Mutating an antibody Fv against an archaeal M48 peptidase domain protein

The target is the peptidase M48 domain-containing protein of Candidatus Methanodesulfokores washburnensis, or possibly one domain of it: MIRPGKVFLSILQEEFTEELLKGLAHEFHHAGALYWLNRNQKLKALKSSDEHARMLAEIFTYFVTEGLANWYFSLSRLKLLPDVENRMERIKRLEEEMPQLIKTTEQLLEWICEHHEPIEDIRALFNSLSMDTSGYGIPAGHFLSGRMVGIMDNSNVSREEIIELVKHPFNFFDLYNKVAPENIKLNAALLEKIRSKIEEWTE

The starting antibody Fv has these heavy and light chains: VH: QVQLVQSGAEVKKPGASVKVSCKASGYNFLPYLIHWVRQAPGQGLEWMGWILPRLNSTNFAQIFQGRVTLTRDTSISTAYMDLNRLKSDDTAVYYCAREDPKETSGGYKGMSVWGAGTTVTVSS VL: DIQMTQSPSSLSASVGDRVTITCQASQDISNYLNWYQQQPGKAPKLLIYDATSLHTGVPSRFSGSGSGTDFTFTISSLQPEDIGTYYCQQRYSPITFGGGTKLEIK

Co-folded model of the target and the binder:
């Protein structure tokens, strides 16, 4: 995260394109989103609590930062990235898997709240979403979070309300659920449980 | 403790198919990659592919695409490798292996748990 | 695909010797390189991940170094139980192994 300025300097020696500008905007957006998230008091409280609370803070930070960046400034569509055909095939499969990605997110949140699983298994589940397991494609969570923001942006939710998630990260899933198709909504009772756990960990 | 138990040896004719199972125990099966690696007699290790059980997502070495299928049954914590249109040079020991993610969000720590291997012999 | 060239293909050494095995990647793989040992008739065993990190329970006589394209695996003082074949493995997809180094004890 500490190198976006060096990427910018290297690129200035080349012809600007729309795709180059999207890549630069993507990196600058990450920096802007992290400014607000690093100052959020409830996130700070979770990060200084136990491992499960820290994981929850990581998940909300991840969905807000990657969701906004990957919807508005998708690096996965840059022609400069290798293996374009493999990346497009992966995106096609991820679109078909949207309901399973939602179920995986629910399972991750449930495991954190109920302490049924060792922290190492919870970490493994989060990494299965947040990391590129193949080297060719987009991490499933990058696609998922970006698609969720896309659903919000393509609805009656205002862009200002979506961007304000950097100040109110714990609203991410509730805002998404307001407008998501029924088959890819998160379980409302689970979201209530998440709210209760956040209050417990931050008190 | 953490274990992967593989199905027994198979003898097949060219053109047939084989299905090797890998049953996981002692850990939660869903979030960990399961790799398949084979080793022909006297030869080195050859990576075939992986499956991520939670997402049913897979990746394959190009030489196996179209011939290999990786599946799992999450209710019994078991991964499967199917190889079709067998040839004599598919004679090998087939291993399953679990790869652990790093404790931080920085990737994976190698294949730390291996099955004992399943010998598949393809002979006319 | 990233090719892994491993040297030597075989070597013979005495108990107590320092043993060095090298692995070269056809392109920069950062530190995403693992080392495995396979004793005759057994499954491979992870020794080192991320080029330098010792897997749990692995004796400290084993070590790894390198980054980018050139990697080295070292046994500081060879023991009789170290017989076997050693493999490097890079982690980008598709995953590839080196050709192996067969280690024999004199």
């Amino acid at each position: 995260m500490i190198r976006p300025g060096k990427v910018f300097l290297s690129i200035l020696q080349e012809e600007f394109t729309e795709e180059l500008l999207k890549g630069l905007a993507h990196e600058f957006h990450h920096a802007g989103a992290l400014y607000w998230l690093n100052r959020n008091q409830k996130l700070k409280a979770l990060k200084s609590s136990d491992e499960h609370a820290r994981m929850l803070a990581e998940i909300f930070t991840y969905f807000v930062t990657e969701g906004l960046a990957n919807w508005y400034f998708s690096l996965s569509r840059l022609k400069l990235l290798p293996d374009v055909e493999n990346r497009m095939e992966r995106i096609k499969r991820l679109e078909e898997e949207m309901p399973q990605l939602i179920k995986t997110t629910e399972q991750l949140l449930e495991w954190i709240c109920e302490h049924h699983e060792p922290i190492e298994d919870i970490r493994a589940l989060f990494n299965s979403l947040s990391m590129d397991t193949s080297g060719y494609g987009i991490p499933a969570g990058h696609f998922l979070s970006g698609r969720m923001v896309g659903i919000m942006d393509n609805s009656n939710v205002s862009r200002e309300e979506i961007i304000e998630l950097v100040k109110h990260p714990f609203n991410f899933f509730d805002l998404y659920n307001k407008v998501a198709p029924e088959n890819i909504k998160l379980n409302a009772a689970l979201l209530e449980k998440i709210r209760s756990k956040i209050e417990e960990w931050t008190e | 403790q953490v274990q992967l138990v593989q199905s027994g040896a198979e003898v097949k004719k060219p053109g047939a198919s084989v299905k090797v199972s890998c049953k996981a125990s002692g850990y939660n099966f869903l979030p960990y990659l399961i790799h398949w690696v084979r080793q022909a007699p006297g030869q080195g290790l050859e990576w075939m592919g992986w499956i991520l059980p939670r997402l049913n997502s897979t990746n394959f070495a190009q030489i196996f695409q179209g011939r290999v299928t990786l599946t799992r049954d999450t209710s019994i914590s078991t991964a499967y490798m199917d190889l079709n249109r067998l040839k004599s040079d598919d004679t090998a020991v087939y291993y399953c292996a679990r790869e652990d993610p790093k404790e931080t969000s920085g990737g994976y720590k190698g294949m730390s748990v291996w099955g004992a291997g399943t010998t598949v012999t393809v002979s006319s | 695909d990233i090719q892994m060239t491993q040297s030597p293909s075989s070597l013979s050494a005495s108990v107590g010797d320092r043993v060095t095995i090298t692995c070269q990647a056809s392109q920069d793989i950062s530190n995403y390189l693992n080392w495995y040992q396979q004793q005759p008739g057994k499954a491979p065993k992870l020794l080192i991940y991320d080029a330098t990190s010792l897997h749990t329970g692995v004796p400290s006589r084993f070590s790894g170094s390198g980054s980018g394209t050139d990697f080295t695996f070292t046994i500081s003082s060879l023991q009789p139980e170290d017989i076997g074949t050693y493999y490097c493995q890079q982690r980008y997809s598709p995953i590839t192994f080196g050709g192996g180094t067969k280690l024999e004890i004199k």

The site is a mostly helical surface running from Q100 to S128, followed by a loop that includes M131, T133, S134 and G135. At the start, heavy-chain CDR-H1 lies against target W111, D121, A124 and L125, CDR-H2 reaches Q100, T104 and Q107, and CDR-H3 meets R123 and N127. Residues are numbered sequentially along each chain, not by an antibody scheme.

All structures and effects described here come from computation, not experiment. Each variant is made from, and compared with, the best design so far, called the reference.

1. Applied to the reference, heavy-chain Y32F+L55N is predicted to disfavor binding. In the reference, Y32 in CDR-H1 hydrogen-bonds to target D121 and rests against D121 and A124, while L55 in CDR-H2 touches target L101. Phenylalanine keeps the ring but lacks the hydroxyl, and asparagine puts a polar amide at a hydrophobic contact. Either could be costly, but the variant cannot be placed reliably on the target, so its new contacts are unknown.

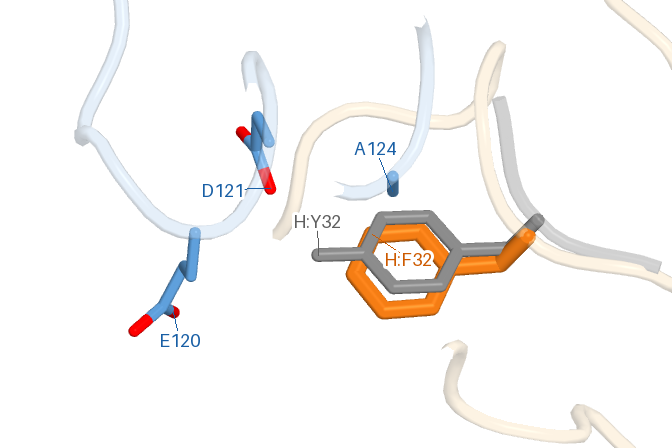
Heavy-chain Y32F, overlaid on the reference pose near target E120, D121 and A124, with the old side chain gray, the new one orange and target residues blue. Dashes in these pictures mark polar contacts in a single prediction; the text follows the consensus of the predictions, so the two can differ.

2. The binder with heavy-chain P31M+R54I is expected to bind less tightly than the reference. P31 in CDR-H1 sits on a hydrophobic patch formed by target W111, A124 and L125. R54 in CDR-H2 lies along target T104 and L125 and hydrogen-bonds to Q100, T104 and Q107. Methionine trades a compact ring for a flexible chain, and isoleucine is shorter than arginine and nonpolar. No dependable pose emerges, and the two effects cannot be separated.

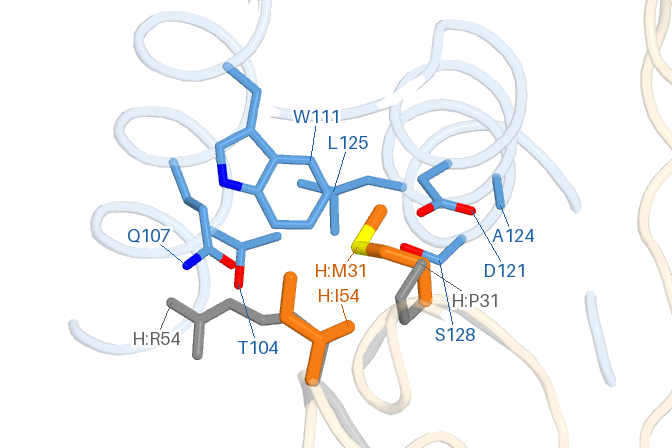
Heavy-chain P31M+R54I, overlaid on the reference pose near target T104, Q107, W111, D121, A124 and L125.

3. The predicted result of heavy-chain Y32G+R54M is a setback. Glycine removes the entire side chain that meets target D121 and A124. Methionine keeps much of arginine's length beside target T104 and L125, but not its polar tip. With the binding mode again uncertain, the loss may come from either position.

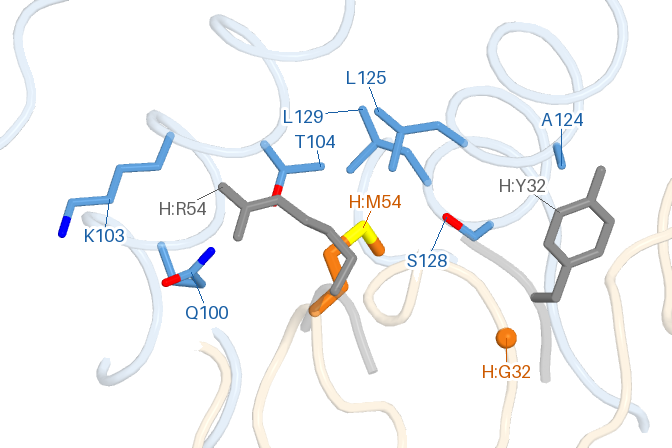
Heavy-chain Y32G+R54M, with target Q100, K103, T104, A124, L125 and S128.

4. Checked in silico, heavy-chain L55I + light-chain S93N looks like a downgrade. Isoleucine preserves the hydrophobic character of heavy-chain L55, next to target L101, but branches closer to the backbone. Light-chain S93 in CDR-L3 only grazes target S134 and G135, and asparagine adds bulk there. Both mutations seem mild, yet the variant finds no convincing placement, and the earlier contacts do not explain why.

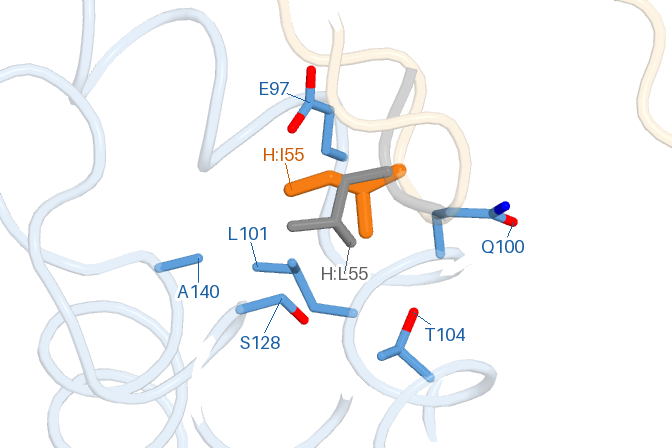
Heavy-chain L55I, overlaid on the reference pose near target Q100, L101 and T104.

5. As a result of heavy-chain S105Q, predicted affinity is neither gained nor lost. This CDR-H3 serine brushes target N127 and M131, and glutamine merely brushes N127. The side chain appears peripheral enough that a longer polar group makes little difference. The starting design remains the reference.

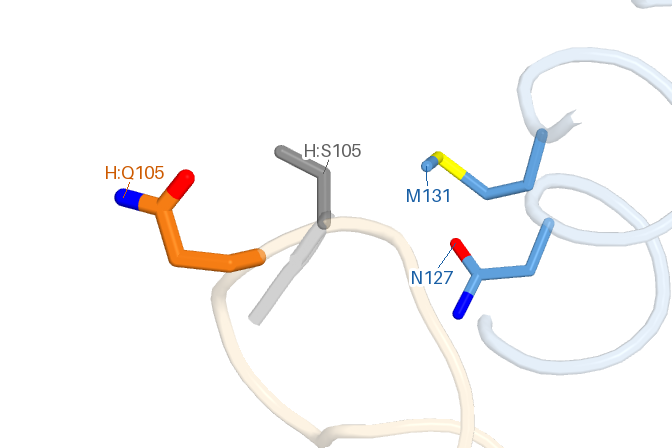
Heavy-chain S105Q, with target N127 and M131.

6. For heavy-chain P31S+N59L, the computed affinity declines from the reference. Serine offers less nonpolar surface than proline to target W111, A124 and L125, and it loosens the backbone. N59 in CDR-H2 has only a glancing contact with target S134 before it becomes leucine. The larger footprint of P31 makes it the likelier cause, though the variant has no trustworthy pose and neither mutation is tested alone.

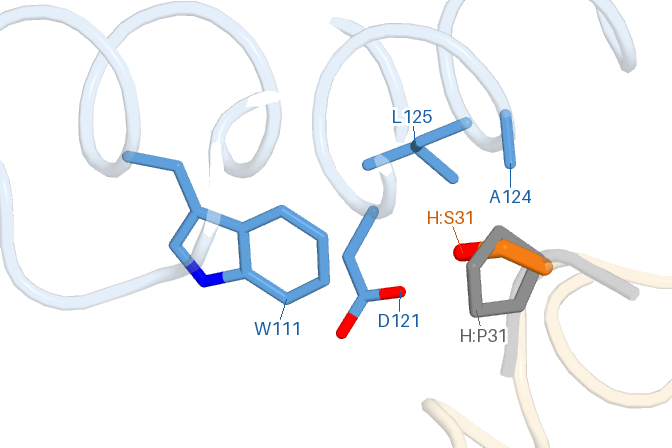
Heavy-chain P31S, with target W111, D121, A124 and L125.

7. Applied to the reference, heavy-chain L33Y is predicted to favor binding strongly. Leucine at this CDR-H1 position makes no consistent contact, whereas tyrosine lies against target T133 and hydrogen-bonds to it. Threonine has both a methyl and a hydroxyl, so a ring with a polar tip is a plausible match. Elsewhere, heavy-chain Y108 gains a hydrogen bond to the backbone of target N127, and the backbone of heavy-chain E103 loses its bond to R123. L33Y is carried forward in the new reference.

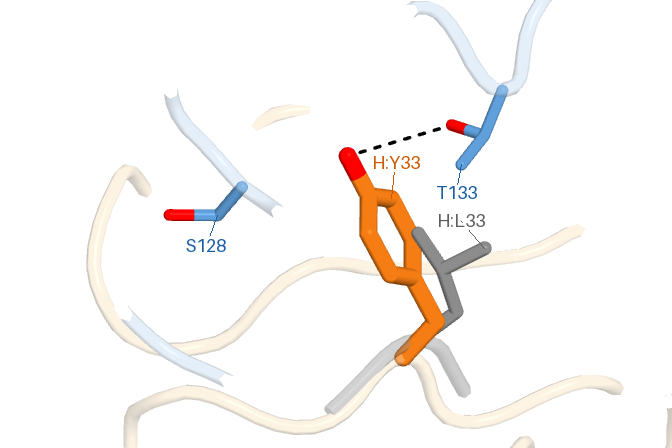
Heavy-chain L33Y, with target S128 and T133.

8. The binder with light-chain R91G+Y92N is expected to bind far less tightly than the reference. In CDR-L3, R91 skims target T133 and Y92 rests on G135 and Y136. Glycine and asparagine strip away much of that bulk, which may both uncover the target loop and unsettle CDR-L3. This remains an inference, as the modelled complex is unreliable.

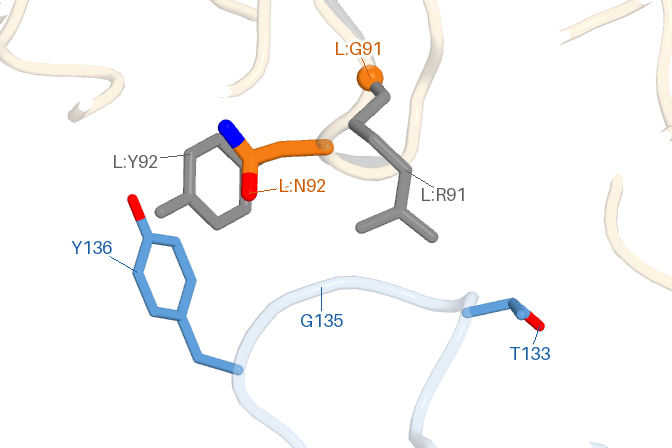
Light-chain R91G+Y92N, overlaid on the reference pose near target T133, G135 and Y136.

9. The predicted result of heavy-chain Y33R + light-chain S93I is a major setback. Arginine replaces the ring on target T133 with a flexible, charged side chain. Light-chain S93 now sits against target S134, where isoleucine would bring a branched, nonpolar group to a small polar neighbor. Either may fit badly, and there is no clear pose to distinguish them.

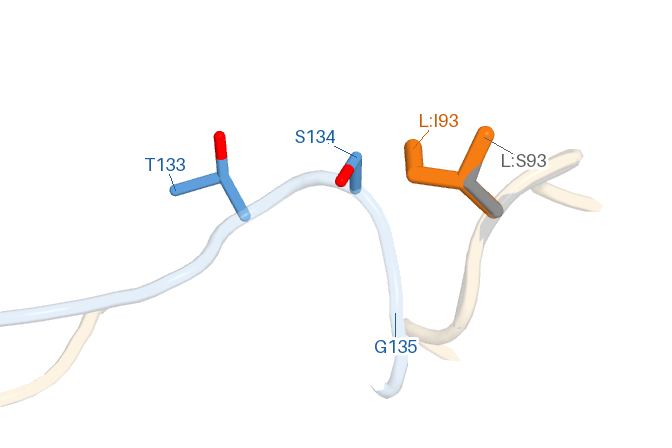
Light-chain S93I, overlaid on the reference pose near target T133, S134 and G135.

10. Checked in silico, heavy-chain P101R + light-chain S93I looks like a severe downgrade. P101 in CDR-H3 nestles against target R123 and A124, so arginine could crowd the helix and bring like charges together. The variant does not settle into a credible complex. S93I is shared with the previous variant, which makes it a suspect without isolating its effect.

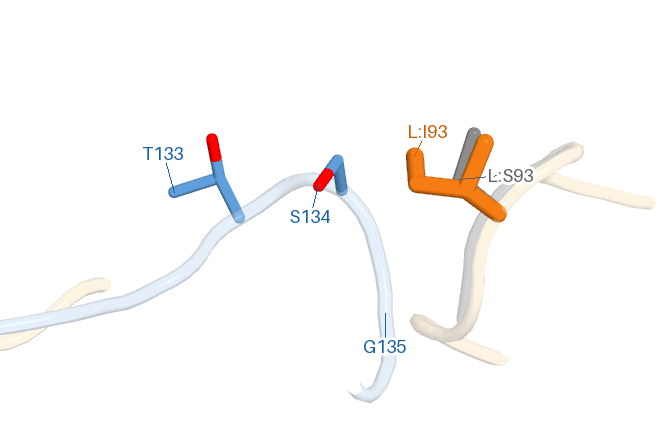
Light-chain S93I, overlaid on the reference pose beside target T133, S134 and G135.

11. As a result of heavy-chain Y33W + light-chain Y92F, much predicted affinity is lost. Tryptophan is bulkier than the tyrosine at target T133 and presents its hydrogen-bond donor differently. Phenylalanine removes the hydroxyl from the light-chain ring lying on target G135 and Y136. The placement is too uncertain to show which matters, but keeping both positions aromatic is evidently not enough.

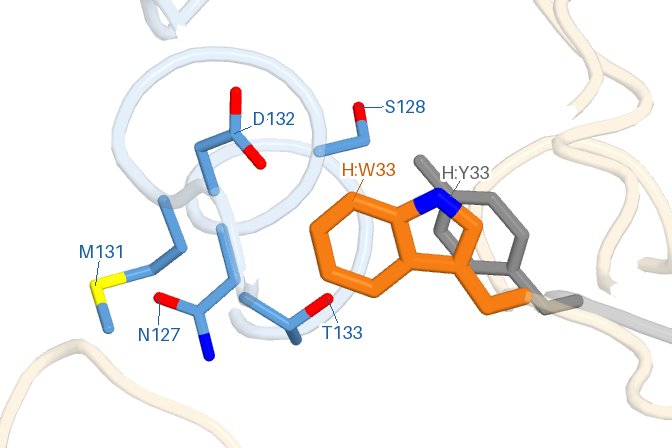
Heavy-chain Y33W, with target N127, S128, M131, D132 and T133.

12. For heavy-chain W50Q + light-chain P94L, the computed affinity improves greatly over the reference. Heavy-chain W50 in CDR-H2 has only a faint contact with target T133 in this reference, while the smaller, polar glutamine hydrogen-bonds to it. Light-chain P94 has no lasting contact, while leucine lies against target S134 and forms a backbone-to-backbone hydrogen bond with T133. Replacing proline frees a backbone NH, which may enable that bond. Light-chain R91 also closes in on T133, and heavy-chain L55 shifts from target Q100 to T104. The credit belongs to the pair, and both mutations enter the reference.

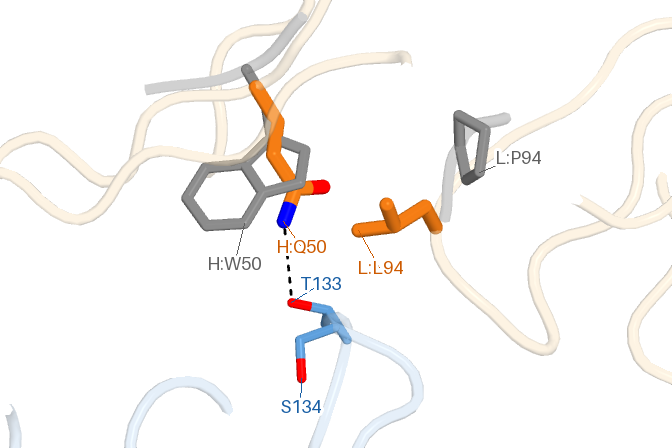
Heavy-chain W50Q + light-chain P94L, with target T133 and S134.

13. Applied to the reference, heavy-chain Y33Q is predicted to be about neutral for binding. Glutamine only grazes target T133, giving up the packing and hydrogen bond of tyrosine. Heavy-chain Q50 and Y108 also lose their bonds to target T133 and N127, and L55 returns to Q100. Meanwhile heavy-chain Y32 meets target E120, and heavy-chain R98 forms a salt bridge with it. These gains may offset the losses, so the tyrosine is not indispensable in this setting. The reference keeps Y33.

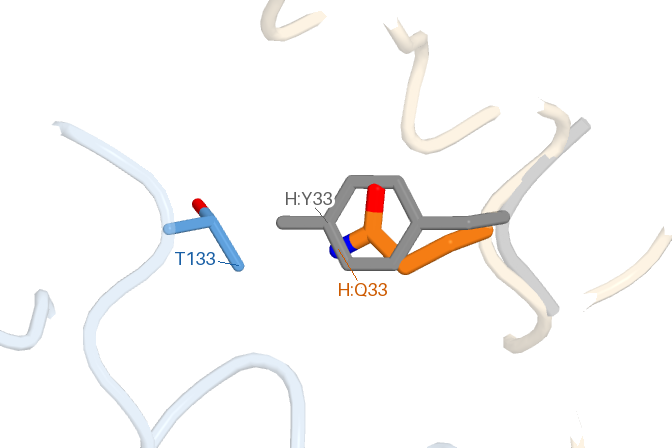
Heavy-chain Y33Q, with target T133.

14. The binder with heavy-chain N28S is expected to bind less tightly than the reference. N28 in CDR-H1 rests on target W111, whereas the shorter serine contacts D121 and hydrogen-bonds to it. Heavy-chain R54 gains a bond to target T104 but no longer packs against Q107, L55 leaves T104, and Y108 loses its bond to the N127 backbone. The new hydrogen bonds apparently do not repay the losses across the interface, and N28 stays.

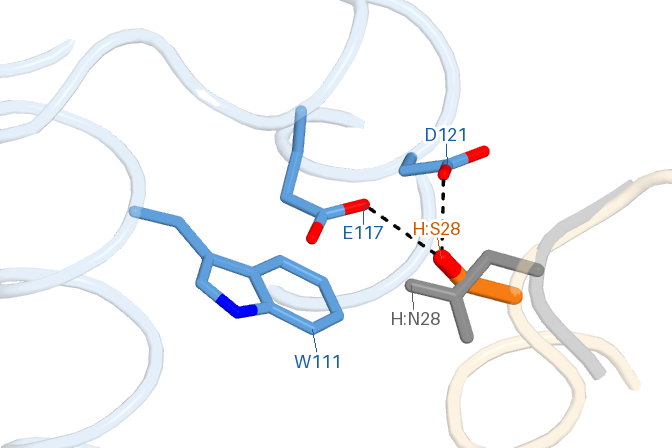
Heavy-chain N28S, with target W111, E117 and D121.

15. The predicted result of heavy-chain R54Y+E103P is an improvement. Y54 covers target T104, Q107 and L125 as arginine does, but without the hydrogen bond to Q107, suggesting that a broad ring can serve here without a charge. In this reference, E103 in CDR-H3 binds target R123 through its backbone. Proline retains that bond and may stiffen the loop, and neighboring heavy-chain T104 gains a backbone bond to R123. Heavy-chain Q50 switches its bond to the backbone of target T133 and L55 meets Q100, while N28 and L52 lose their packing on target W111 and S128. Both mutations are kept, with their separate contributions unknown.

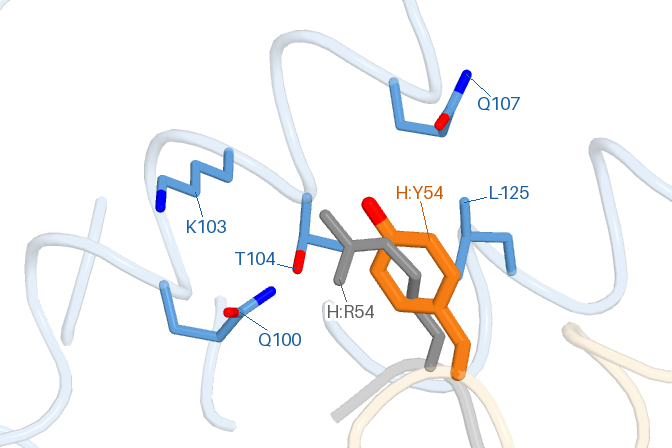
Heavy-chain R54Y, with target Q100, K103, T104, Q107 and L125.

The best design overall carries heavy-chain L33Y+W50Q+R54Y+E103P and light-chain P94L. It has a confidently modelled interface and is predicted to bind far better than the start.

Its sequences are: VH: QVQLVQSGAEVKKPGASVKVSCKASGYNFLPYYIHWVRQAPGQGLEWMGQILPYLNSTNFAQIFQGRVTLTRDTSISTAYMDLNRLKSDDTAVYYCAREDPKPTSGGYKGMSVWGAGTTVTVSS VL: DIQMTQSPSSLSASVGDRVTITCQASQDISNYLNWYQQQPGKAPKLLIYDATSLHTGVPSRFSGSGSGTDFTFTISSLQPEDIGTYYCQQRYSLITFGGGTKLEIK

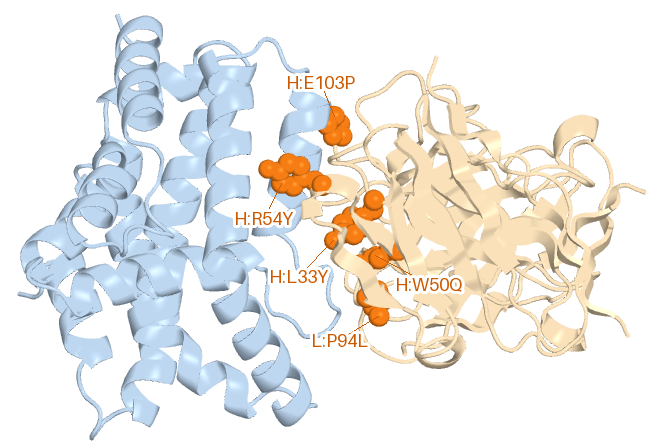
The whole final complex, with the target pale blue, the binder pale orange and side chains that differ from the start as orange spheres.

On the target's helices, the predictions favor compact prolines at heavy-chain 31, against W111, A124 and L125, and at heavy-chain 101, against R123 and A124. They favor a tyrosine at heavy-chain 32 to bond with D121, and broad packing over T104, Q107 and L125 from heavy-chain 54, with L55 beside it. Heavy-chain R98 supplies a positive partner for target E120, although heavy-chain D100 leaves an untested like charge nearby. CDR-H3 holds target R123 and N127 largely through backbone hydrogen bonds, with heavy-chain Y108 lying across N127, M131 and T133.

The largest predicted gains come at the target's T133 loop. It favors uncharged hydrogen-bonding side chains, with tyrosine or glutamine at heavy-chain 33 and glutamine at heavy-chain 50, the latter together with leucine at light-chain 94, which ends up against G135.

The predictions argue against shortening heavy-chain N28 to serine. More tentatively, because these mutations appear only in pairs, they discourage replacing heavy-chain P31, Y32, L55 or P101, placing arginine or tryptophan at heavy-chain 33 or isoleucine or methionine at heavy-chain 54, stripping light-chain R91 and Y92, and enlarging light-chain S93.